# Interface mutations in a nanobody designed against a LexA DNA-binding domain protein

The target is a LexA DNA-binding domain protein from Paenibacillus.

Target sequence, possibly a single domain: MDNKTLTRRQYEVLEFIKAFISKYGYSPTVREISEHMGYSSASTAFSIVEALVKKGCVRKNRGPRTIHVV

Starting nanobody, numbered sequentially along the chain: QVQLQESGGGLVQAGGSLRLSCAASGNISDIFSTGWYRQAPGKERELVASIFSGGATMYADSVKGRFTISRDNAKNTVYLQMNSLKPEDTAVYYCAALDFGPGIGGRPRRGARSYWGQGTQVTVSS

Structure prediction before any mutation:
Amino acid sequence: MDNKTLTRRQYEVLEFIKAFISKYGYSPTVREISEHMGYSSASTAFSIVEALVKKGCVRKNRGPRTIHVV
Amino acid sequence: QVQLQESGGGLVQAGGSLRLSCAASGNISDIFSTGWYRQAPGKERELVASIFSGGATMYADSVKGRFTISRDNAKNTVYLQMNSLKPEDTAVYYCAALDFGPGIGGRPRRGARSYWGQGTQVTVSS
Repeated sequence: MDNKTLTRRQYEVLEFIKAFISKYGYSPTVREISEHMGYSSASTAFSIVEALVKKGCVRKNRGPRTIHVV
Repeated sequence: QVQLQESGGGLVQAGGSLRLSCAASGNISDIFSTGWYRQAPGKERELVASIFSGGATMYADSVKGRFTISRDNAKNTVYLQMNSLKPEDTAVYYCAALDFGPGIGGRPRRGARSYWGQGTQVTVSS
């Protein structure tokens, strides 16, 4: 049982990313994540996405709208 | 355009309950999420609860287990049932509907188109 343990914020951001891609067919930007979550700074959303990448929940490339759910 | 009409706020003693309602009208088919945000004096606005168009829900840690968001699609109304209220829940509560859909020319927008209610005061006293 080696599940990747997500913090509350990480889980919420991952669920937002999934729902966003499901509805629109492309990934959200960090700004869009921030707007939905109510974060005052895009850097908070960026850090959470980087944590999700490190935990293997998403992959991303350079540039906007490059997040893929693993 | 989307119009939001909030109701259900007020004064309640700690331990009490309130139910907030947010009725939506207009072009609601493109809404990605509807949610409740709150802002206490001197604090930043924070997400309280959200419901996605697909039905999934999300809660702030501070309200999880006490608040429940739900939707009545026939009435285009989203509810926030608030139980076991605490003085720290005192805030103006705003209903917001977010649309992240593409902008003019089909290109993605940089941010959401958002529609906000006027806010309703919730005051929890001991």

All structures and changes in binding described here are predictions rather than measurements.

## The CDR2 edge and the CDR3 loop

In this binder, M58F+P102I+R110S is predicted to reduce binding sharply. In the starting design, which serves as the baseline, M58 of CDR2 lies against target E12, H36 and M37, while P102 and R110 of CDR3 only graze the surface. A rigid ring may fit poorly where flexible methionine sits, but the candidate has no reliable pose and the mutations cannot be separated.

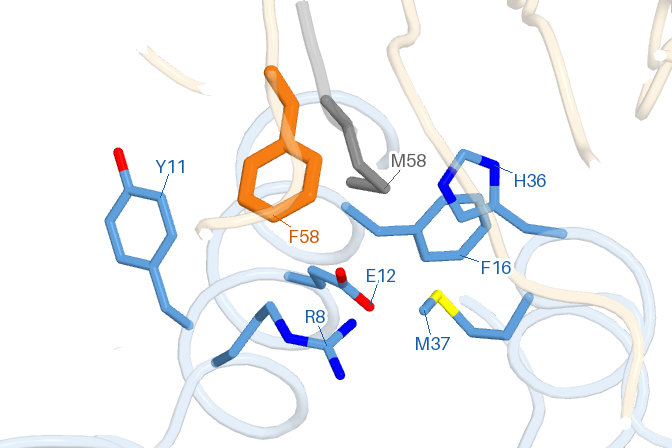
M58F near target E12, H36 and M37, with the old side chain gray, the new one orange and target residues blue. These views use one predicted model apiece and draw its polar contacts as dashes; the text goes by what most predictions agree on, which may be fewer bonds.

Relative to the baseline, S33T+P108E+R109D lowers predicted binding. Originally, S33 of CDR1 hydrogen-bonds to target H36, while in CDR3, P108 rests on target Y26 and R65 and the R109 backbone bonds to that same arginine. Acidic side chains might seem suited to an arginine neighbour, yet no dependable complex emerges.

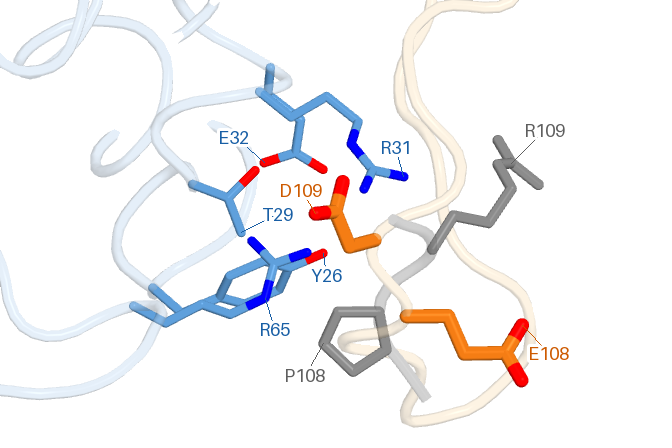
R109D and P108E with target Y26, R31, E32 and R65.

The F100K+P108F+R110N candidate is expected to bind far less tightly than the baseline. F100 of CDR3 normally nestles among target F16, F20, Y24, E32 and H36, its backbone hydrogen-bonded to Y24. Placing charged lysine in this largely aromatic patch is a plausible cost, although the pose is unresolved and the other mutations may contribute.

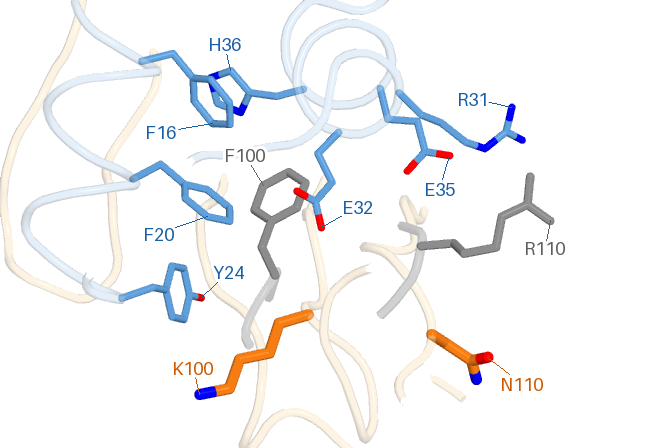
F100K and R110N with target F16, F20, Y24, R31, E32 and H36.

## The helical face and its rim

Computed binding strength for F32Y+L98K+S114T seems level with the baseline. F32 of CDR1 spans target F16, A19, F20, K23, Y24 and H36, whereas tyrosine keeps only F16 and A19. In CDR3, lysine loses the contact of L98 with target H36, and position 114 has no stable contact before or after. The nanobody sits differently, so the tie says little about tolerance in the original pose, and the baseline stays.

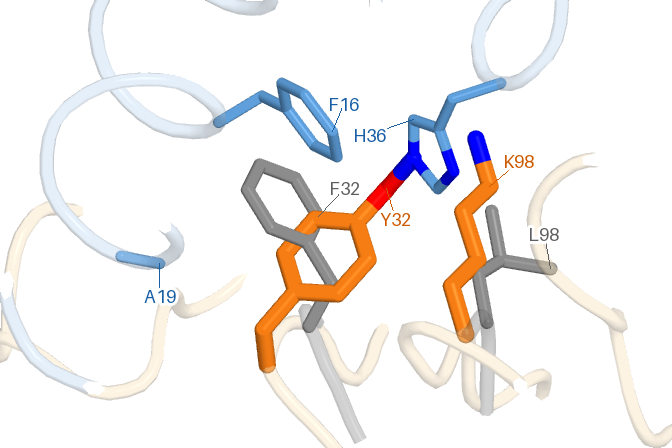
F32Y and L98K with target F16, A19 and H36, the old binder superposed on the new pose.

In this nanobody, R110F reduces modelled binding. The arginine only brushes target T29, R31 and E32, and the candidate cannot be placed reliably. This polar rim may suit phenylalanine poorly, but such faint contacts do not establish a cause.

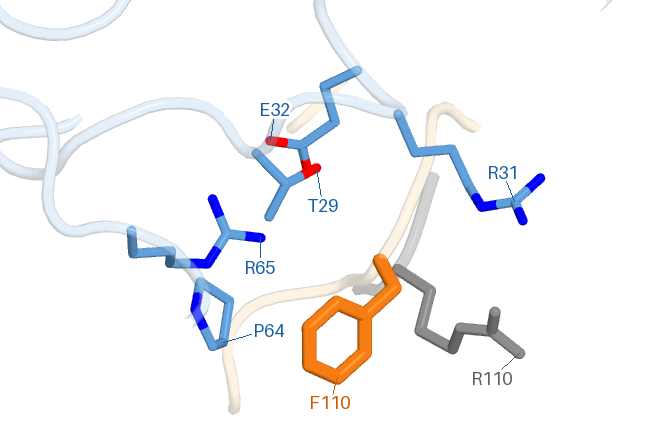
R110F beside target T29, R31 and E32.

The predicted effect of S33Y+D99W+P102Y is a large loss of binding. Small S33 bonds to target H36 in the baseline, while D99 and P102 of CDR3 skim target Y24 and Y26, respectively. The aromatic replacements may crowd the interface, though there is no trustworthy pose to confirm it.

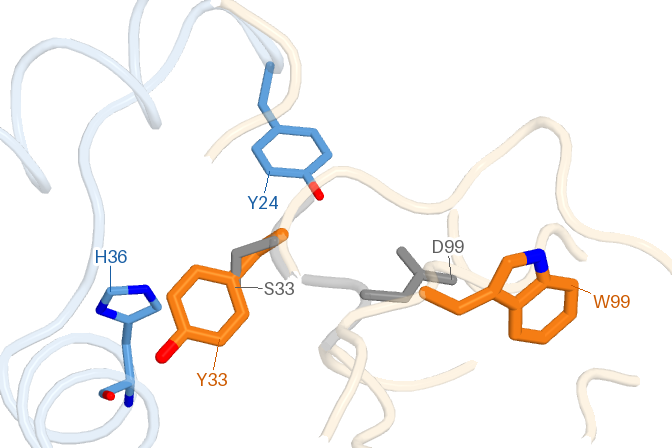
S33Y and D99W with target Y24 and H36, the candidate superposed on the earlier pose.

The P108H candidate is expected to bind about as tightly as the baseline and is not retained. Histidine gives up the proline's packing against target Y26 and R65, and the backbone bond from binder R109 to R65 disappears. New hydrogen bonds, from the binder's D30 backbone to target K23 and from binder D99 to target Y24, may compensate.

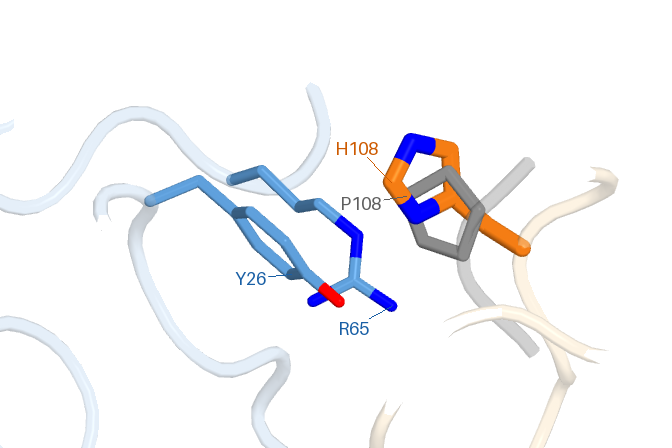
P108H with target Y26 and R65.

Predicted binding strength for D99R seems lower than for the baseline. The aspartate makes only glancing contact with target Y24, and the arginine candidate has no well-defined pose. Reversing the charge could disturb CDR3, but the contacts leave the loss unexplained.

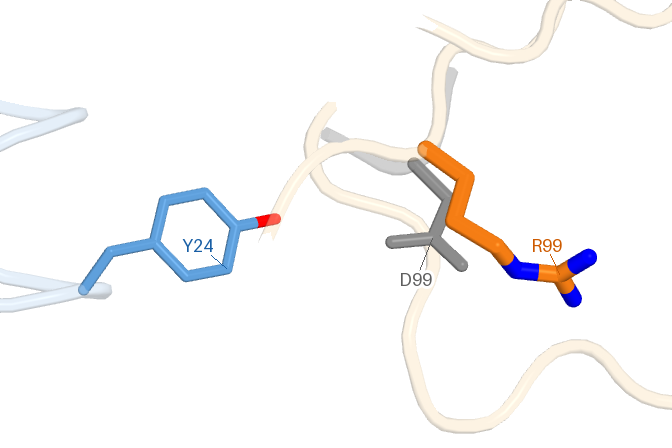
D99R beside target Y24.

## Around target H36

In this binder, F52K+S53D+R110F is computed to weaken binding greatly. In the baseline's CDR2, F52 covers target F16, A19 and H36, and S53 just reaches target K23. No convincing pose remains. Since R110F alone costs less, the CDR2 mutations probably add to the damage, perhaps by exchanging aromatic packing for charge.

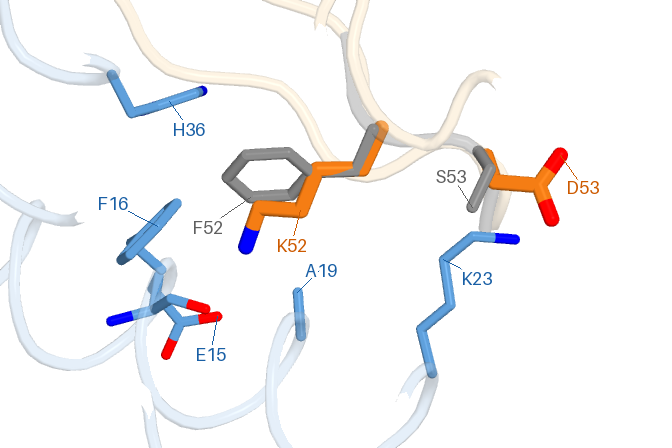
F52K and S53D with target F16, A19, K23 and H36, the candidate overlaid on the earlier pose.

What S33T alone does to predicted binding is reduce it severely. Threonine keeps the hydroxyl group with which serine bonds to target H36, so its extra methyl may be hard to accommodate or may misdirect that group. No reliable structure settles this, or explains why S33T+P108E+R109D suffers less.

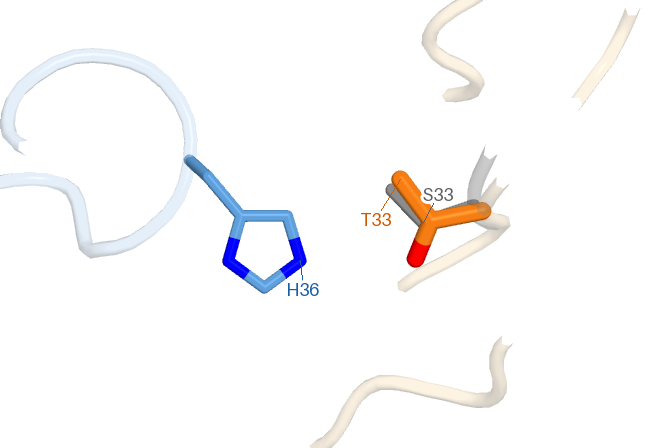
S33T with target H36, the candidate overlaid on the earlier pose.

The S29T+F52W+L98F candidate is modelled as binding much less tightly than the baseline. Beforehand, S29 of CDR1 lightly touches target K23, while binder F52 and L98 both press against target H36. Enlarging both neighbours of this histidine could overfill the space, but the pose is uncertain and no single mutation can be blamed.

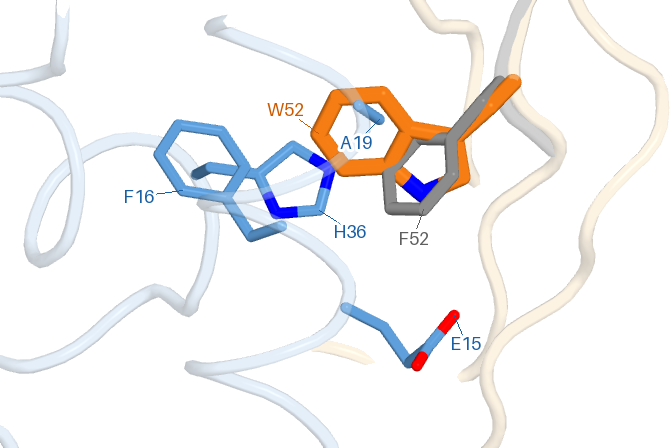
F52W with target E15, F16, A19 and H36, the candidate overlaid on the earlier pose.

## Along CDR3

Computed binding strength for P102G+I104R+G111L seems higher than for the baseline, and this candidate becomes the new baseline. G102 grazes target Y24 as well as Y26, position 104 still has no lasting contact, and L111 loses the glycine's faint contact with target E32 and E35. Elsewhere, binder D61 no longer lies near the like-charged target E12, but binder F52 leaves target F16 and the G101 backbone loses its bond to target Y24. These contacts do not clearly explain the gain, which might reflect altered loop shape or reduced repulsion.

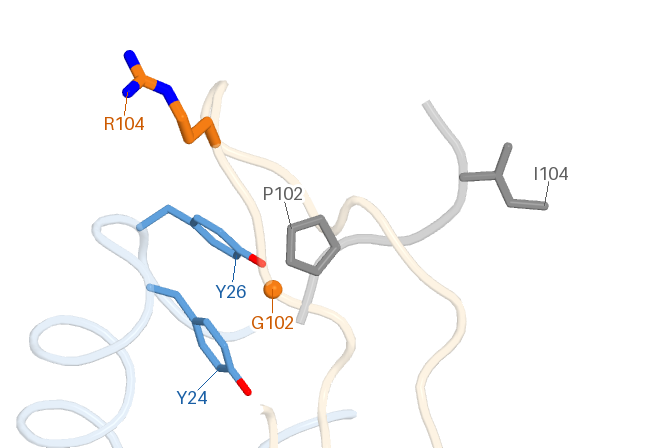
P102G and I104R with target Y24 and Y26.

In this new baseline, F100L cuts predicted binding steeply. The phenylalanine now lies against target F16, F20, Y24, E32 and E35, and with leucine the complex is poorly defined. Hydrophobicity alone thus appears insufficient, and the patch probably favors a broad aromatic ring, consistent with the earlier candidate containing F100K.

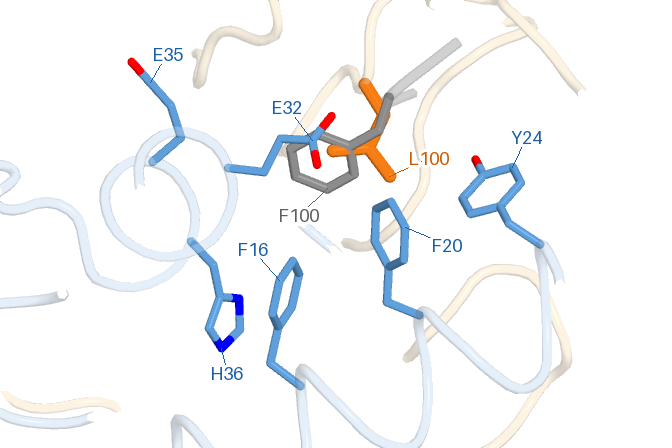
F100L among target F16, F20, Y24, E32 and E35.

Relative to the baseline, S29Y+S53G+P108S decreases modelled binding. Y29 gains a backbone hydrogen bond to target K23, while G53 loses the serine's slight contact with that lysine. S108 abandons the proline's packing against target Y26 and R65, although P108H loses this too without penalty, so the cause remains open.

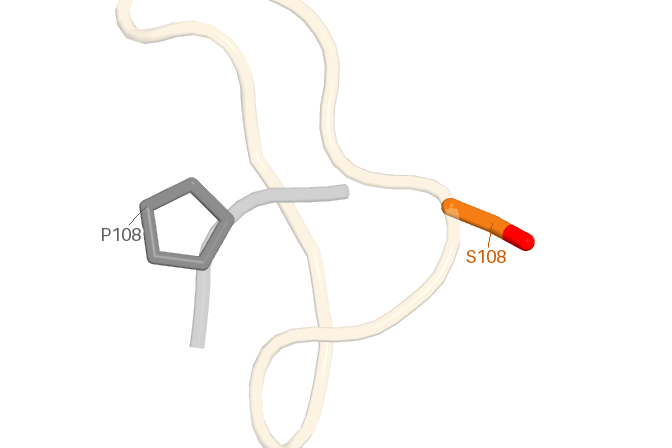
P108S, with the old binder superposed on the new pose and no target residue near enough to draw.

The L98F candidate is predicted to bind more tightly than the baseline and is carried forward. Where leucine meets only target H36, phenylalanine also reaches E35. Contacts seen in the starting design return as well: binder F32 packs against target H36, S33 hydrogen-bonds to it, and binder F52 meets target F16. The larger ring seems to seat the surrounding interface better. The loss with S29T+F52W+L98F may therefore stem from its other mutations or their combination, although the baseline differs.

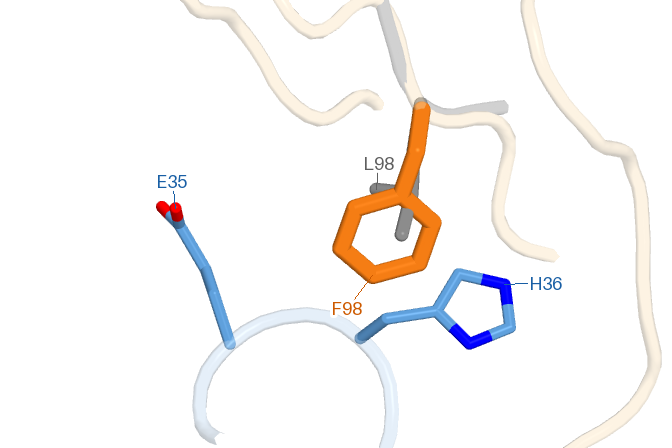
L98F beside target E35 and H36.

Expected binding strength for F98K is far lower than for this baseline. Lysine still lies against target H36 and adds a hydrogen bond to its backbone, but loses the packing on target E35 and forms no salt bridge with it. The pose shifts, as in the earlier candidate with K98, whose tie involves other mutations and a comparison with leucine. Aromatic packing appears more valuable here than the added bond.

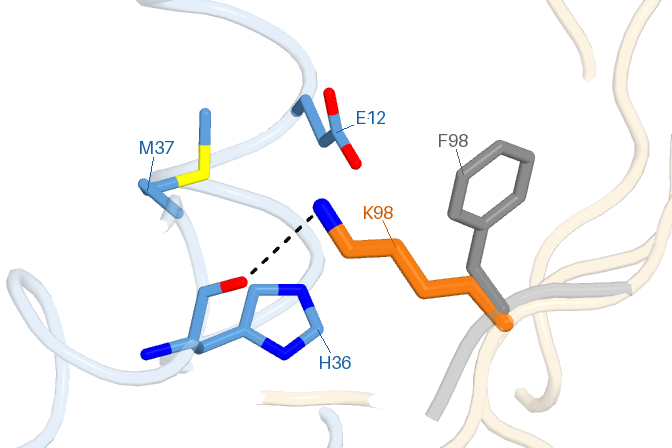
F98K with target E12, H36 and M37, the old binder superposed on the new pose.

In this binder, G106T leaves predicted binding essentially unaltered and is not kept. Glycine and threonine alike only skirt target Y26 and R65, suggesting room for a small side chain but little for it to gain.

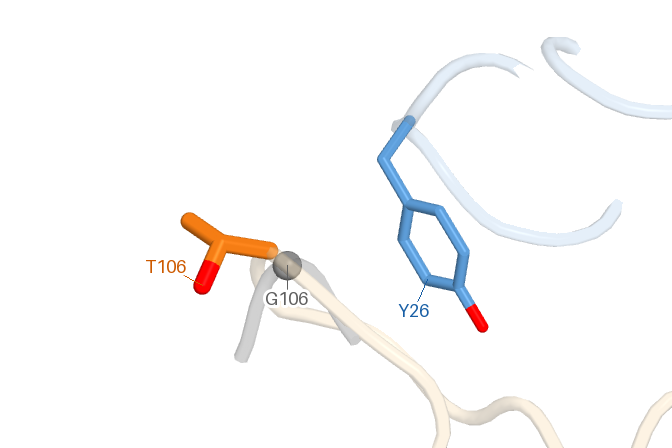
G106T near target Y26.

## The interface as a whole

The best design carries L98F+P102G+I104R+G111L. It is predicted to bind far better than the starting nanobody, with moderate confidence in the modelled interface.

Final sequence: QVQLQESGGGLVQAGGSLRLSCAASGNISDIFSTGWYRQAPGKERELVASIFSGGATMYADSVKGRFTISRDNAKNTVYLQMNSLKPEDTAVYYCAAFDFGGGRGGRPRRLARSYWGQGTQVTVSS

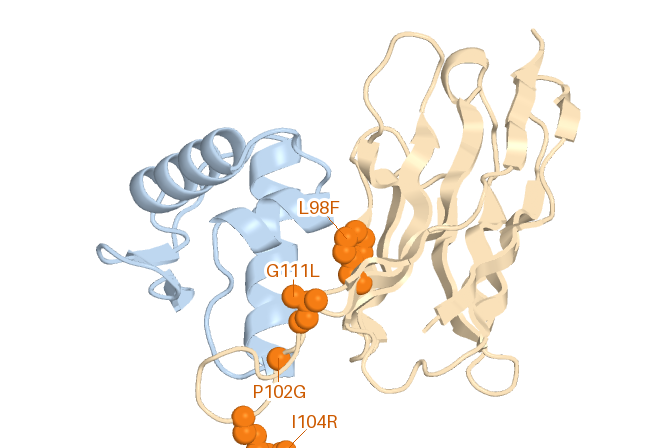
The final complex, with the target pale blue, the binder pale orange and side chains that differ from the start as orange spheres.

The predictions favor aromatic coverage of the target's helical face, around F16, A19, F20, Y24, E35 and H36. Binder F32, F52, F98 and F100 supply it, and single mutations support phenylalanine most directly at 98 and 100. Target H36 also takes hydrogen bonds from binder S33, best left as serine, and, through its backbone, from framework Y37. Around this centre, the binder's hydrophobic L47 and M58 cover target M37, D61 meets target R8, and P108 rests on target Y26 and R65. Binder G102, R104 and L111 are supported only as a set.

The predictions disfavor replacing F98 with lysine or F100 with leucine, enlarging S33, and introducing D99R or R110F. Candidates that alter F52 or M58 also fare poorly, though always alongside other mutations. Overall, the favored binder surrounds target H36 with phenylalanine rings and keeps a small hydrogen-bonding side chain beside it.